# Design review: a minibinder against a Pirellulaceae carboxypeptidase regulatory-like domain

The binder covers a strand surface bearing methionines and a phenylalanine, together with neighboring loops that offer backbone hydrogen bonds and acidic side chains. This surface belongs to a carboxypeptidase regulatory-like domain-containing protein from Pirellulaceae. All structures and binding effects here are computed predictions, not experimental findings.

Target sequence: MKFYSTLMGTLLVACLLATTGCGEKAPEGYSVSGTVSHKGSPVSRGTIMFAPDASAGNSGPAMMYQIVDGKYQENPEDPKRHKGGAYQVRINGFDGNADPGAELPMGKPLFKEYTTKVELPTSDAPNTDFEIKK

Starting binder, 83 residues: EYYFGDRRLRRRFERFLRRFLRRYGRYSERQFYYFMDLFELLYDERQMSLEDIYQYLSFEIYRYFRSPRVRRYFRRYFRYLLQ

Predicted structure:
Amino acid sequence: MKFYSTLMGTLLVACLLATTGCGEKAPEGYSVSGTVSHKGSPVSRGTIMFAPDASAGNSGPAMMYQIVDGKYQENPEDPKRHKGGAYQVRINGFDGNADPGAELPMGKPLFKEYTTKVELPTSDAPNTDFEIKK
Amino acid sequence: EYYFGDRRLRRRFERFLRRFLRRYGRYSERQFYYFMDLFELLYDERQMSLEDIYQYLSFEIYRYFRSPRVRRYFRRYFRYLLQ
Repeated sequence: MKFYSTLMGTLLVACLLATTGCGEKAPEGYSVSGTVSHKGSPVSRGTIMFAPDASAGNSGPAMMYQIVDGKYQENPEDPKRHKGGAYQVRINGFDGNADPGAELPMGKPLFKEYTTKVELPTSDAPNTDFEIKK
Repeated sequence: EYYFGDRRLRRRFERFLRRFLRRYGRYSERQFYYFMDLFELLYDERQMSLEDIYQYLSFEIYRYFRSPRVRRYFRRYFRYLLQ
């Protein structure tokens, strides 16, 4: 008698601990995060976009993240995630010296838009780092 | 048509882009179709938010138009598409 009551009590507690996600959609896919540097220095401000490489058969939404002090990570209020596979990457970096009078809120561009490709695992991909040498 | 997203948003962006390129750019059909195709790619295929599209396109505009006045015009009038 008490064996089943103890087991059901444990399952109810486990269900209650998991209920925070039960009524809402969990984000599908995996996170990506890492660093961006230019000639050995962190990119102060910028953007990084991961787009599925359609020429390699990948599909799905693109993800765009802000670069702050050389680091990027997903926005928890809008977590778009990767599904693994081939991605095209586009990086725009700025010196961080804002000039509102010139309409340069992140400062001047550091380089021509950098493009590359990456193969993302079918898992979270922390430490996905980029160095721009040009 | 419906497959390529919000028809009213597409028409509003098209009208804005034609006015912008005629006023501040050296308007060409090639440049017009480049930005139209880019917007459709980012919105329909890449499923980006309008704020992320705005930010990305702002960097593209910087590459073509270095005048702060032109960039200010783009920023102000594109914001009506976000509303």

Each variant makes two replacements in the incumbent, the best design so far. Residues belong to the binder unless marked as the target's.

## 1. R46E and R75K

Arg46 in helix 2 touches target Ala51 and Ala62, bonding backbone to backbone with the latter; Arg75 in helix 4 salt-bridges target Glu103. Under these replacements, the interface is predicted to become much weaker. No reliable placement emerges, so neither can be singled out.

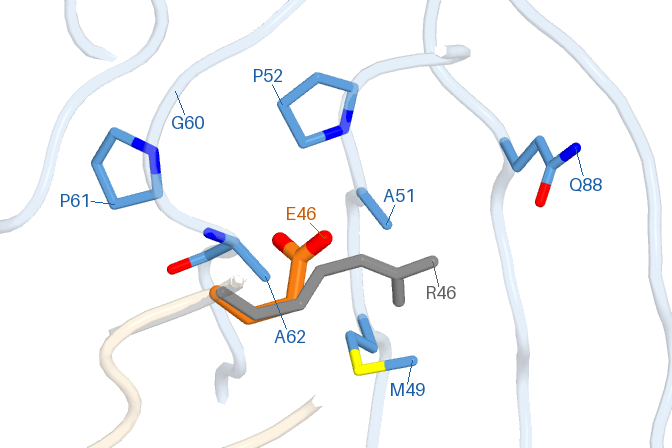
R46E overlaid on the incumbent's pose, with the old side chain gray, the new orange, and target residues including Ala51 and Ala62 blue. Throughout, dashed lines are the polar contacts of just the one model drawn; the text counts only contacts that most of the models share.

## 2. R71H and R72E

In helix 4, Arg71 hydrogen-bonds to the backbone of target Ala102, and Arg72 salt-bridges target Glu103. The predicted call: far worse. The pose is uncertain, but an acid facing target Glu103 plausibly turns attraction into repulsion.

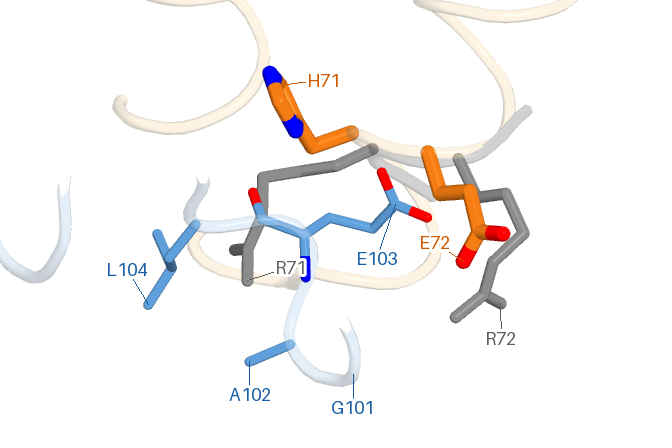
R71H and R72E overlaid near target Ala102 and Glu103.

## 3. Q47T and Y62F

Loop residue Gln47 rests on target Pro61, and Tyr62 in helix 3 on target Leu104 and Pro109. Looking at this pair, the computed binding verdict is strongly unfavorable. Without a dependable pose, contacts cannot explain the loss.

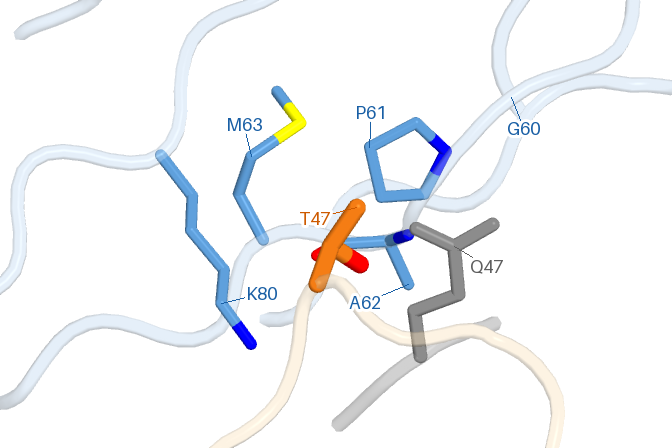
Q47T overlaid near target Pro61 and Lys80.

## 4. E45D and R46V

Glu45 in helix 2 grazes target Gly60, while Arg46 meets target Ala51 and Ala62. Given these replacements, the binder is expected to bind about as well, and the incumbent stays. The pose differs: Asp45 salt-bridges target Lys80 near target Asp78, and Val46 touches target Met64, Tyr65 and Gln66. This says little about valine at the original site.

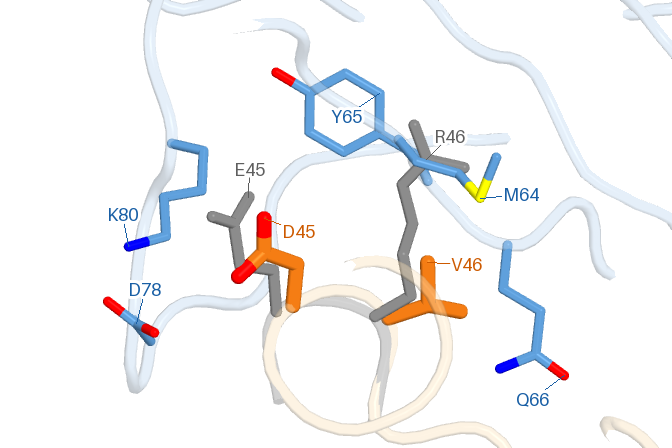
R46V and E45D near target Met64 and Lys80, with the old binder overlaid on the new pose.

## 5. P68G and R75E

Pro68 in helix 4 sits against target Ala102, and Arg75 pairs with target Glu103. Under these replacements, the modelled interface becomes much weaker. The binder finds no convincing position; glycine may loosen the helix, and glutamate may repel target Glu103.

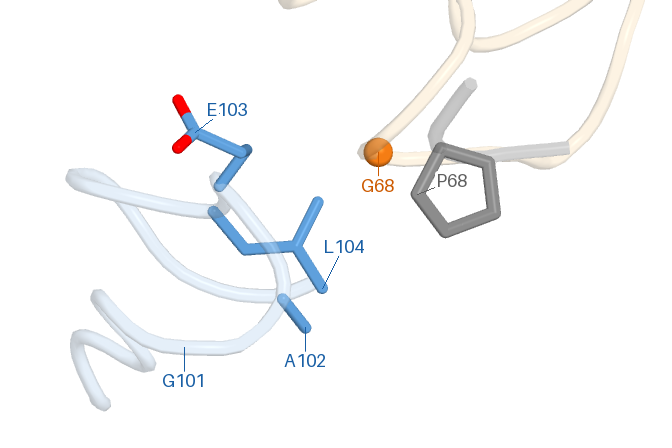
P68G near target Gly101 and Ala102.

## 6. L42I and D52E

Leu42 in helix 2 skims target Met49; Asp52 in helix 3 touches target Met64 near target Asp78. The computed call: worse. Both replacements are conservative, and the unresolved pose leaves the cause open.

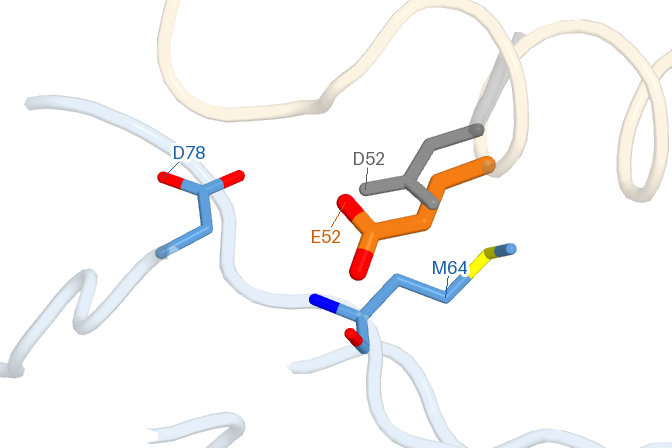
D52E overlaid near target Met64 and Asp78.

## 7. E60Q and R79E

Glu60 in helix 3 lies close to another acid, target Glu113; Arg79 in helix 4 has no lasting contact. For this pair, the predicted verdict is strongly favorable, and both replacements carry forward.

Gln60 brushes target Glu113, and Glu79 stays off the interface. Tyr56 gains packing against target Glu113, while Arg46 loses target Ala51 and Tyr62 loses target Leu104 and Pro109. Relief of charge repulsion is the likeliest explanation, though E60Q is not tested alone.

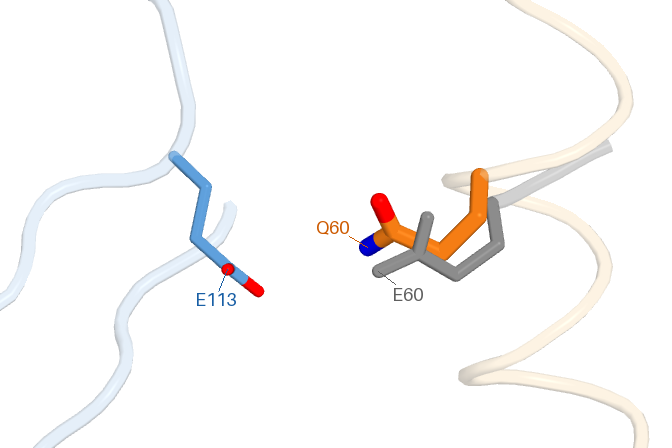
E60Q beside target Glu113.

## 8. P68Y and R72H

Pro68 touches target Gly101 and Ala102, and Arg72 salt-bridges target Glu103. Given this pair, the binder is predicted to bind far worse. Tyr68 meets target Ala102 and Glu103, and His72 hydrogen-bonds to that glutamate. The salt bridge is gone, and a mostly neutral histidine is probably a poor substitute.

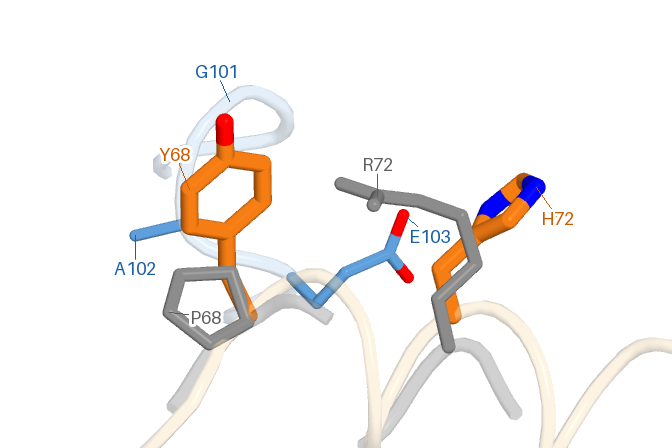
P68Y and R72H beside target Gly101, Ala102 and Glu103.

## 9. E51Q and Q55I

In helix 3, Glu51 has no steady partner, while Gln55 touches target Met64 and hydrogen-bonds to target Gln66. Under these replacements, the interface is expected to weaken. Ile55 contacts both target residues but cannot supply the hydrogen bond, a plausible cost. Gln51 remains unengaged.

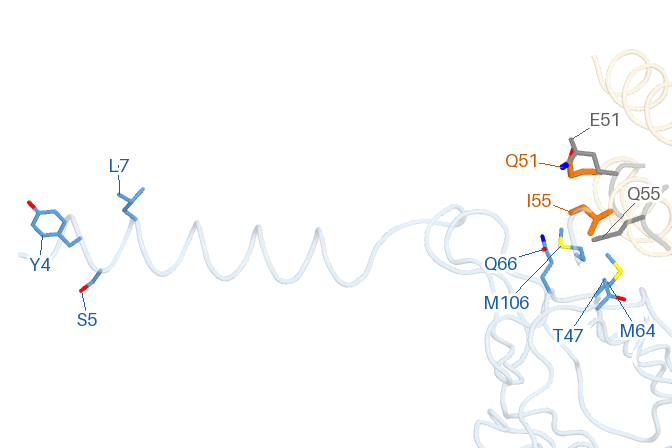
Q55I and E51Q with target Thr47, Met64 and Gln66.

## 10. Q55D and Y56K

Gln55 bonds to target Gln66; its neighbor Tyr56 lies against target Met49 and hydrogen-bonds to target Glu113. The modelled call: far worse. No trustworthy pose results. Lysine could complement the nearby acid, but losing the aromatic ring and glutamine's reach may outweigh that.

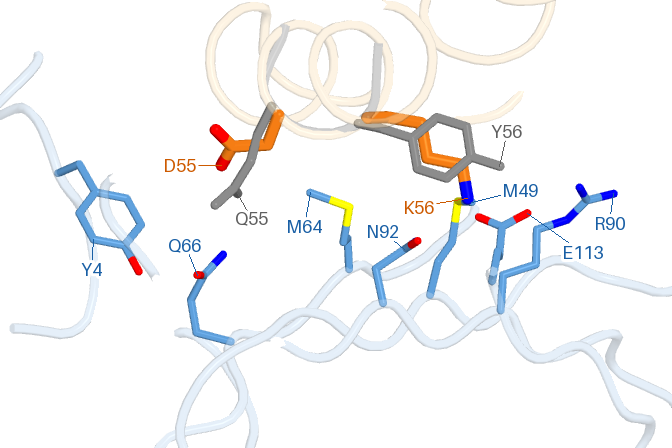
Y56K and Q55D overlaid near target Met49, Gln66 and Glu113.

## 11. D52V and Y56W

Asp52 contacts target Met64, and Tyr56 spans target Met49 and Glu113. Looking at this pair, the predicted verdict is strongly unfavorable. Placement is uncertain; tryptophan's extra bulk and missing hydroxyl may matter, as may valine's low helix propensity.

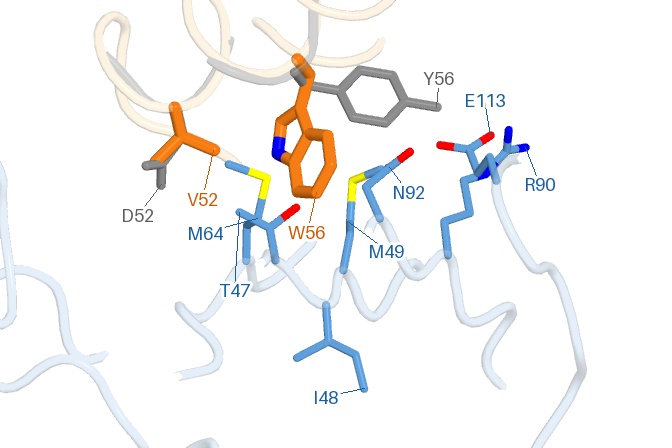
Y56W and D52V overlaid near target Met49, Met64 and Glu113.

## 12. Q47V and D52E

Gln47 touches target Pro61 and bonds through its backbone to target Lys80; Asp52 lies by target Met64 and Asp78. With these replacements, the binder is expected to bind far worse. Its pose is unresolved. Both variants containing D52E lose, perhaps because the longer acid approaches target Asp78, but neither isolates it.

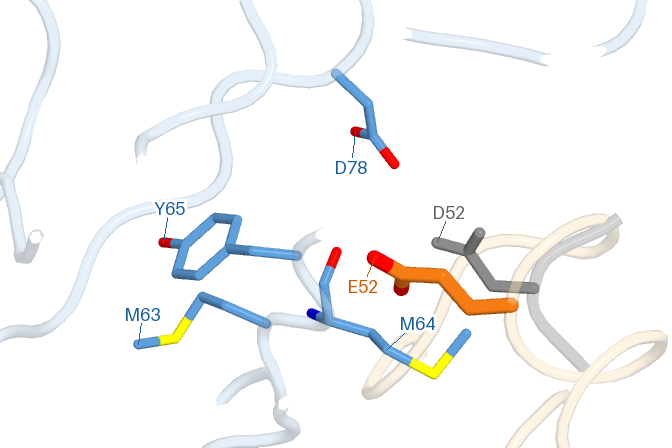
D52E overlaid near target Met64, Tyr65 and Asp78.

## 13. E45A and F59L

Glu45 grazes target Gly60, and Phe59 in helix 3 covers target Thr47, Asn92 and Phe94. Under this pair, the computed interface becomes much weaker. Ala45 has no steady contact, and Leu59 meets target Phe94 and Met106. Arg46 loses its hydrogen bonds to target Pro52 and Ala62, so the damage could arise at either site.

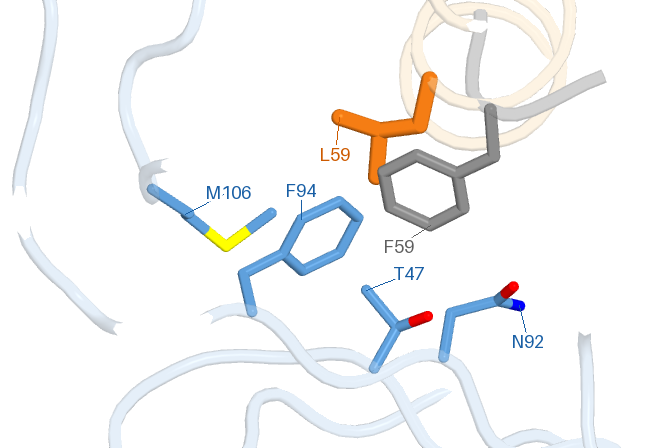
F59L with target Thr47, Asn92, Phe94 and Met106.

## 14. R46L and F59I

Arg46 touches and hydrogen-bonds to target Pro52 and Ala62; Phe59 covers target Thr47, Asn92 and Phe94. The predicted call: better, making this variant the incumbent.

Leu46 gives up target Pro52 but nestles against target Ala51 and Ala62, keeping the backbone bond. Ile59 retains target Asn92 and Phe94. Leucine plausibly suits the small nonpolar alanine patch better than a charged residue does, although the credit cannot be divided.

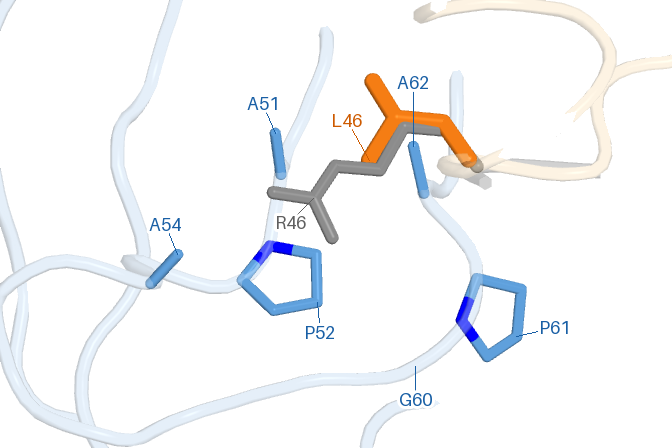
R46L with target Ala51, Pro52 and Ala62.

## 15. L42Y and I61L

Leu42 skims target Met49, and Ile61 in helix 3 has no regular target contact. For this pair, the modelled verdict is strongly unfavorable. Tyr42 now leans on target Met49 and Leu61 remains unengaged, while Leu46 loses target Ala51. The ring may displace Leu46, but the contacts hardly explain so large a loss.

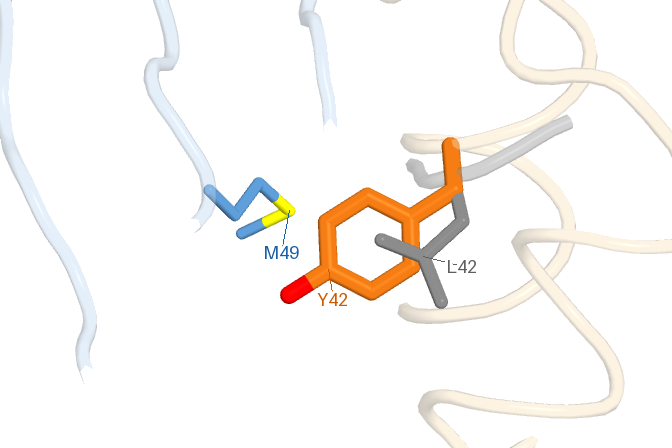
L42Y beside target Met49.

## 16. L46Q and R71H

Leu46 covers target Ala51 and Ala62; Arg71 bonds to the backbone of target Ala102. Given these replacements, the binder is predicted to bind worse. Gln46 keeps only target Ala62, and His71 bonds instead to the backbone of target Glu103. Reduced nonpolar contact or the lost positive charge could be responsible.

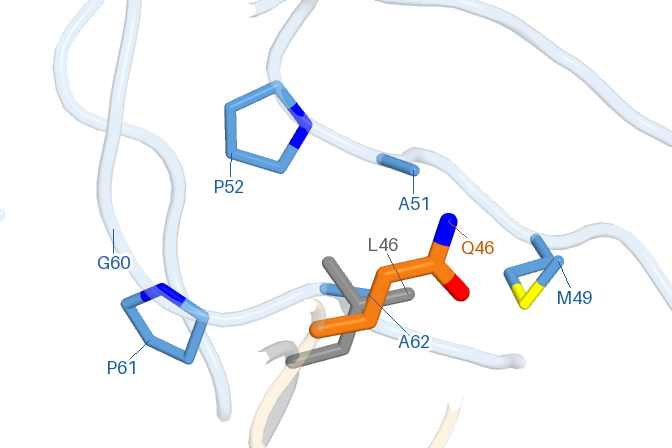
L46Q with target Ala51 and Ala62.

## 17. L46I and R72L

Leu46 rests on the same two target alanines, and Arg72 pairs with target Glu103. Under this pair, the predicted interface becomes much weaker. Ile46 keeps the backbone bond but misses target Ala51; Leu72 touches target Glu103 without a salt bridge. Gln47, Met48 and Tyr56 also shed contacts, suggesting that both fit and charge pairing suffer.

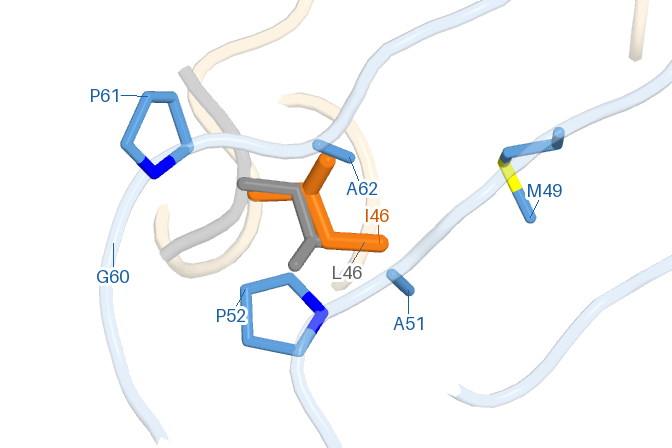
L46I with target Ala51, Pro61 and Ala62.

## 18. L46G and R63F

Leu46 fills the target's alanine patch, while Arg63 in helix 3 just reaches target Lys112. The computed call: far worse. Gly46 retains only the backbone bond, and Phe63 meets target Pro109 and Lys112. That added packing apparently cannot offset removing leucine's side chain, though R63F may carry its own cost.

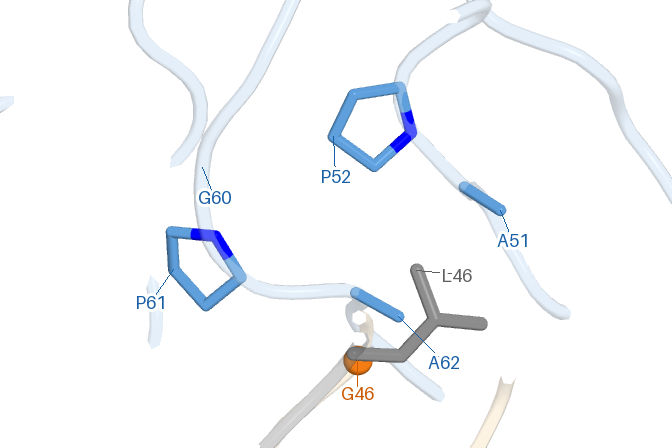
L46G with target Ala51, Pro52 and Ala62.

## 19. E45N and M48I

Glu45 grazes target Gly60, and loop residue Met48 spans target Met49, Ala62 and Met64. Looking at this pair, the predicted binding verdict is unfavorable. Asn45 remains peripheral, while Ile48 misses target Met64, suggesting that methionine's length is useful.

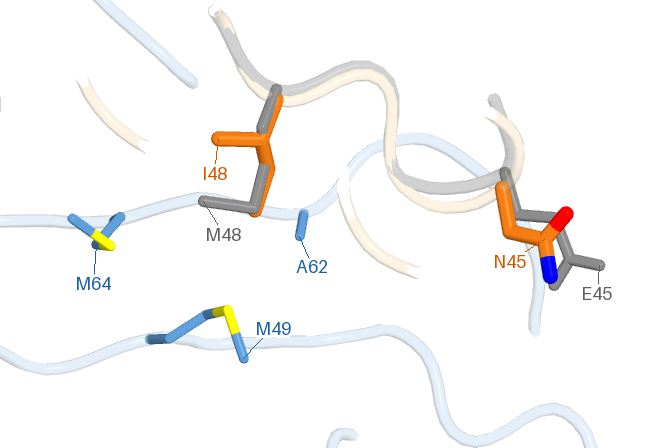
M48I and E45N with target Met49, Ala62 and Met64.

## The resulting design

The best design is variant 14, carrying R46L, F59I, E60Q and R79E. It is predicted to bind far better than the start, with a confidently modelled interface.

Final sequence: EYYFGDRRLRRRFERFLRRFLRRYGRYSERQFYYFMDLFELLYDELQMSLEDIYQYLSIQIYRYFRSPRVRRYFRRYFEYLLQ

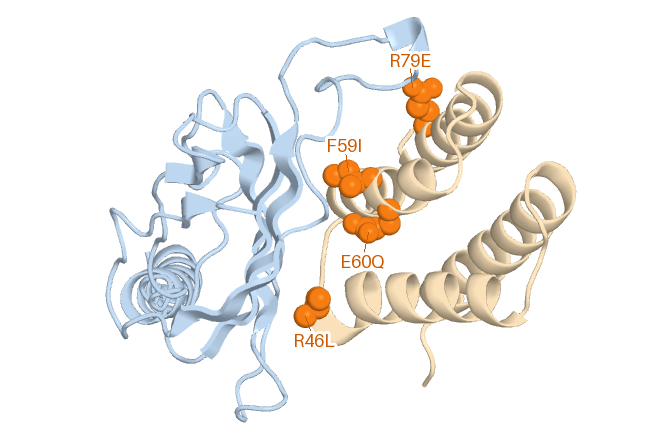
The final complex, with the target pale blue, the binder pale orange, and the R46L, F59I, E60Q and R79E side chains as orange spheres.

## What this target wants

Because replacements come in pairs, preferences at single positions are inferences. The predictions favor nonpolar side chains of particular shapes: Leu46 on target Ala51 and Ala62 with its backbone bond intact, a long Met48 reaching target Met49 and Met64, and Ile59 on target Asn92 and Phe94, where a ring appears unnecessary.

Among polar contacts, they favor Gln55 bonding to target Gln66, and Tyr56 and a neutral Gln60 bonding to target Glu113. Gln47 on target Pro61 and the short Asp52, which salt-bridges target Lys80 in the final model, also look worth keeping. Around target Ala102 and Glu103, they favor Pro68 and arginines at 71, 72 and 75.

The predictions argue against acids facing target Glu103 or Glu113, against surrendering the Arg72 salt bridge, and against shrinking position 46 or adding aromatic bulk merely to gain contact.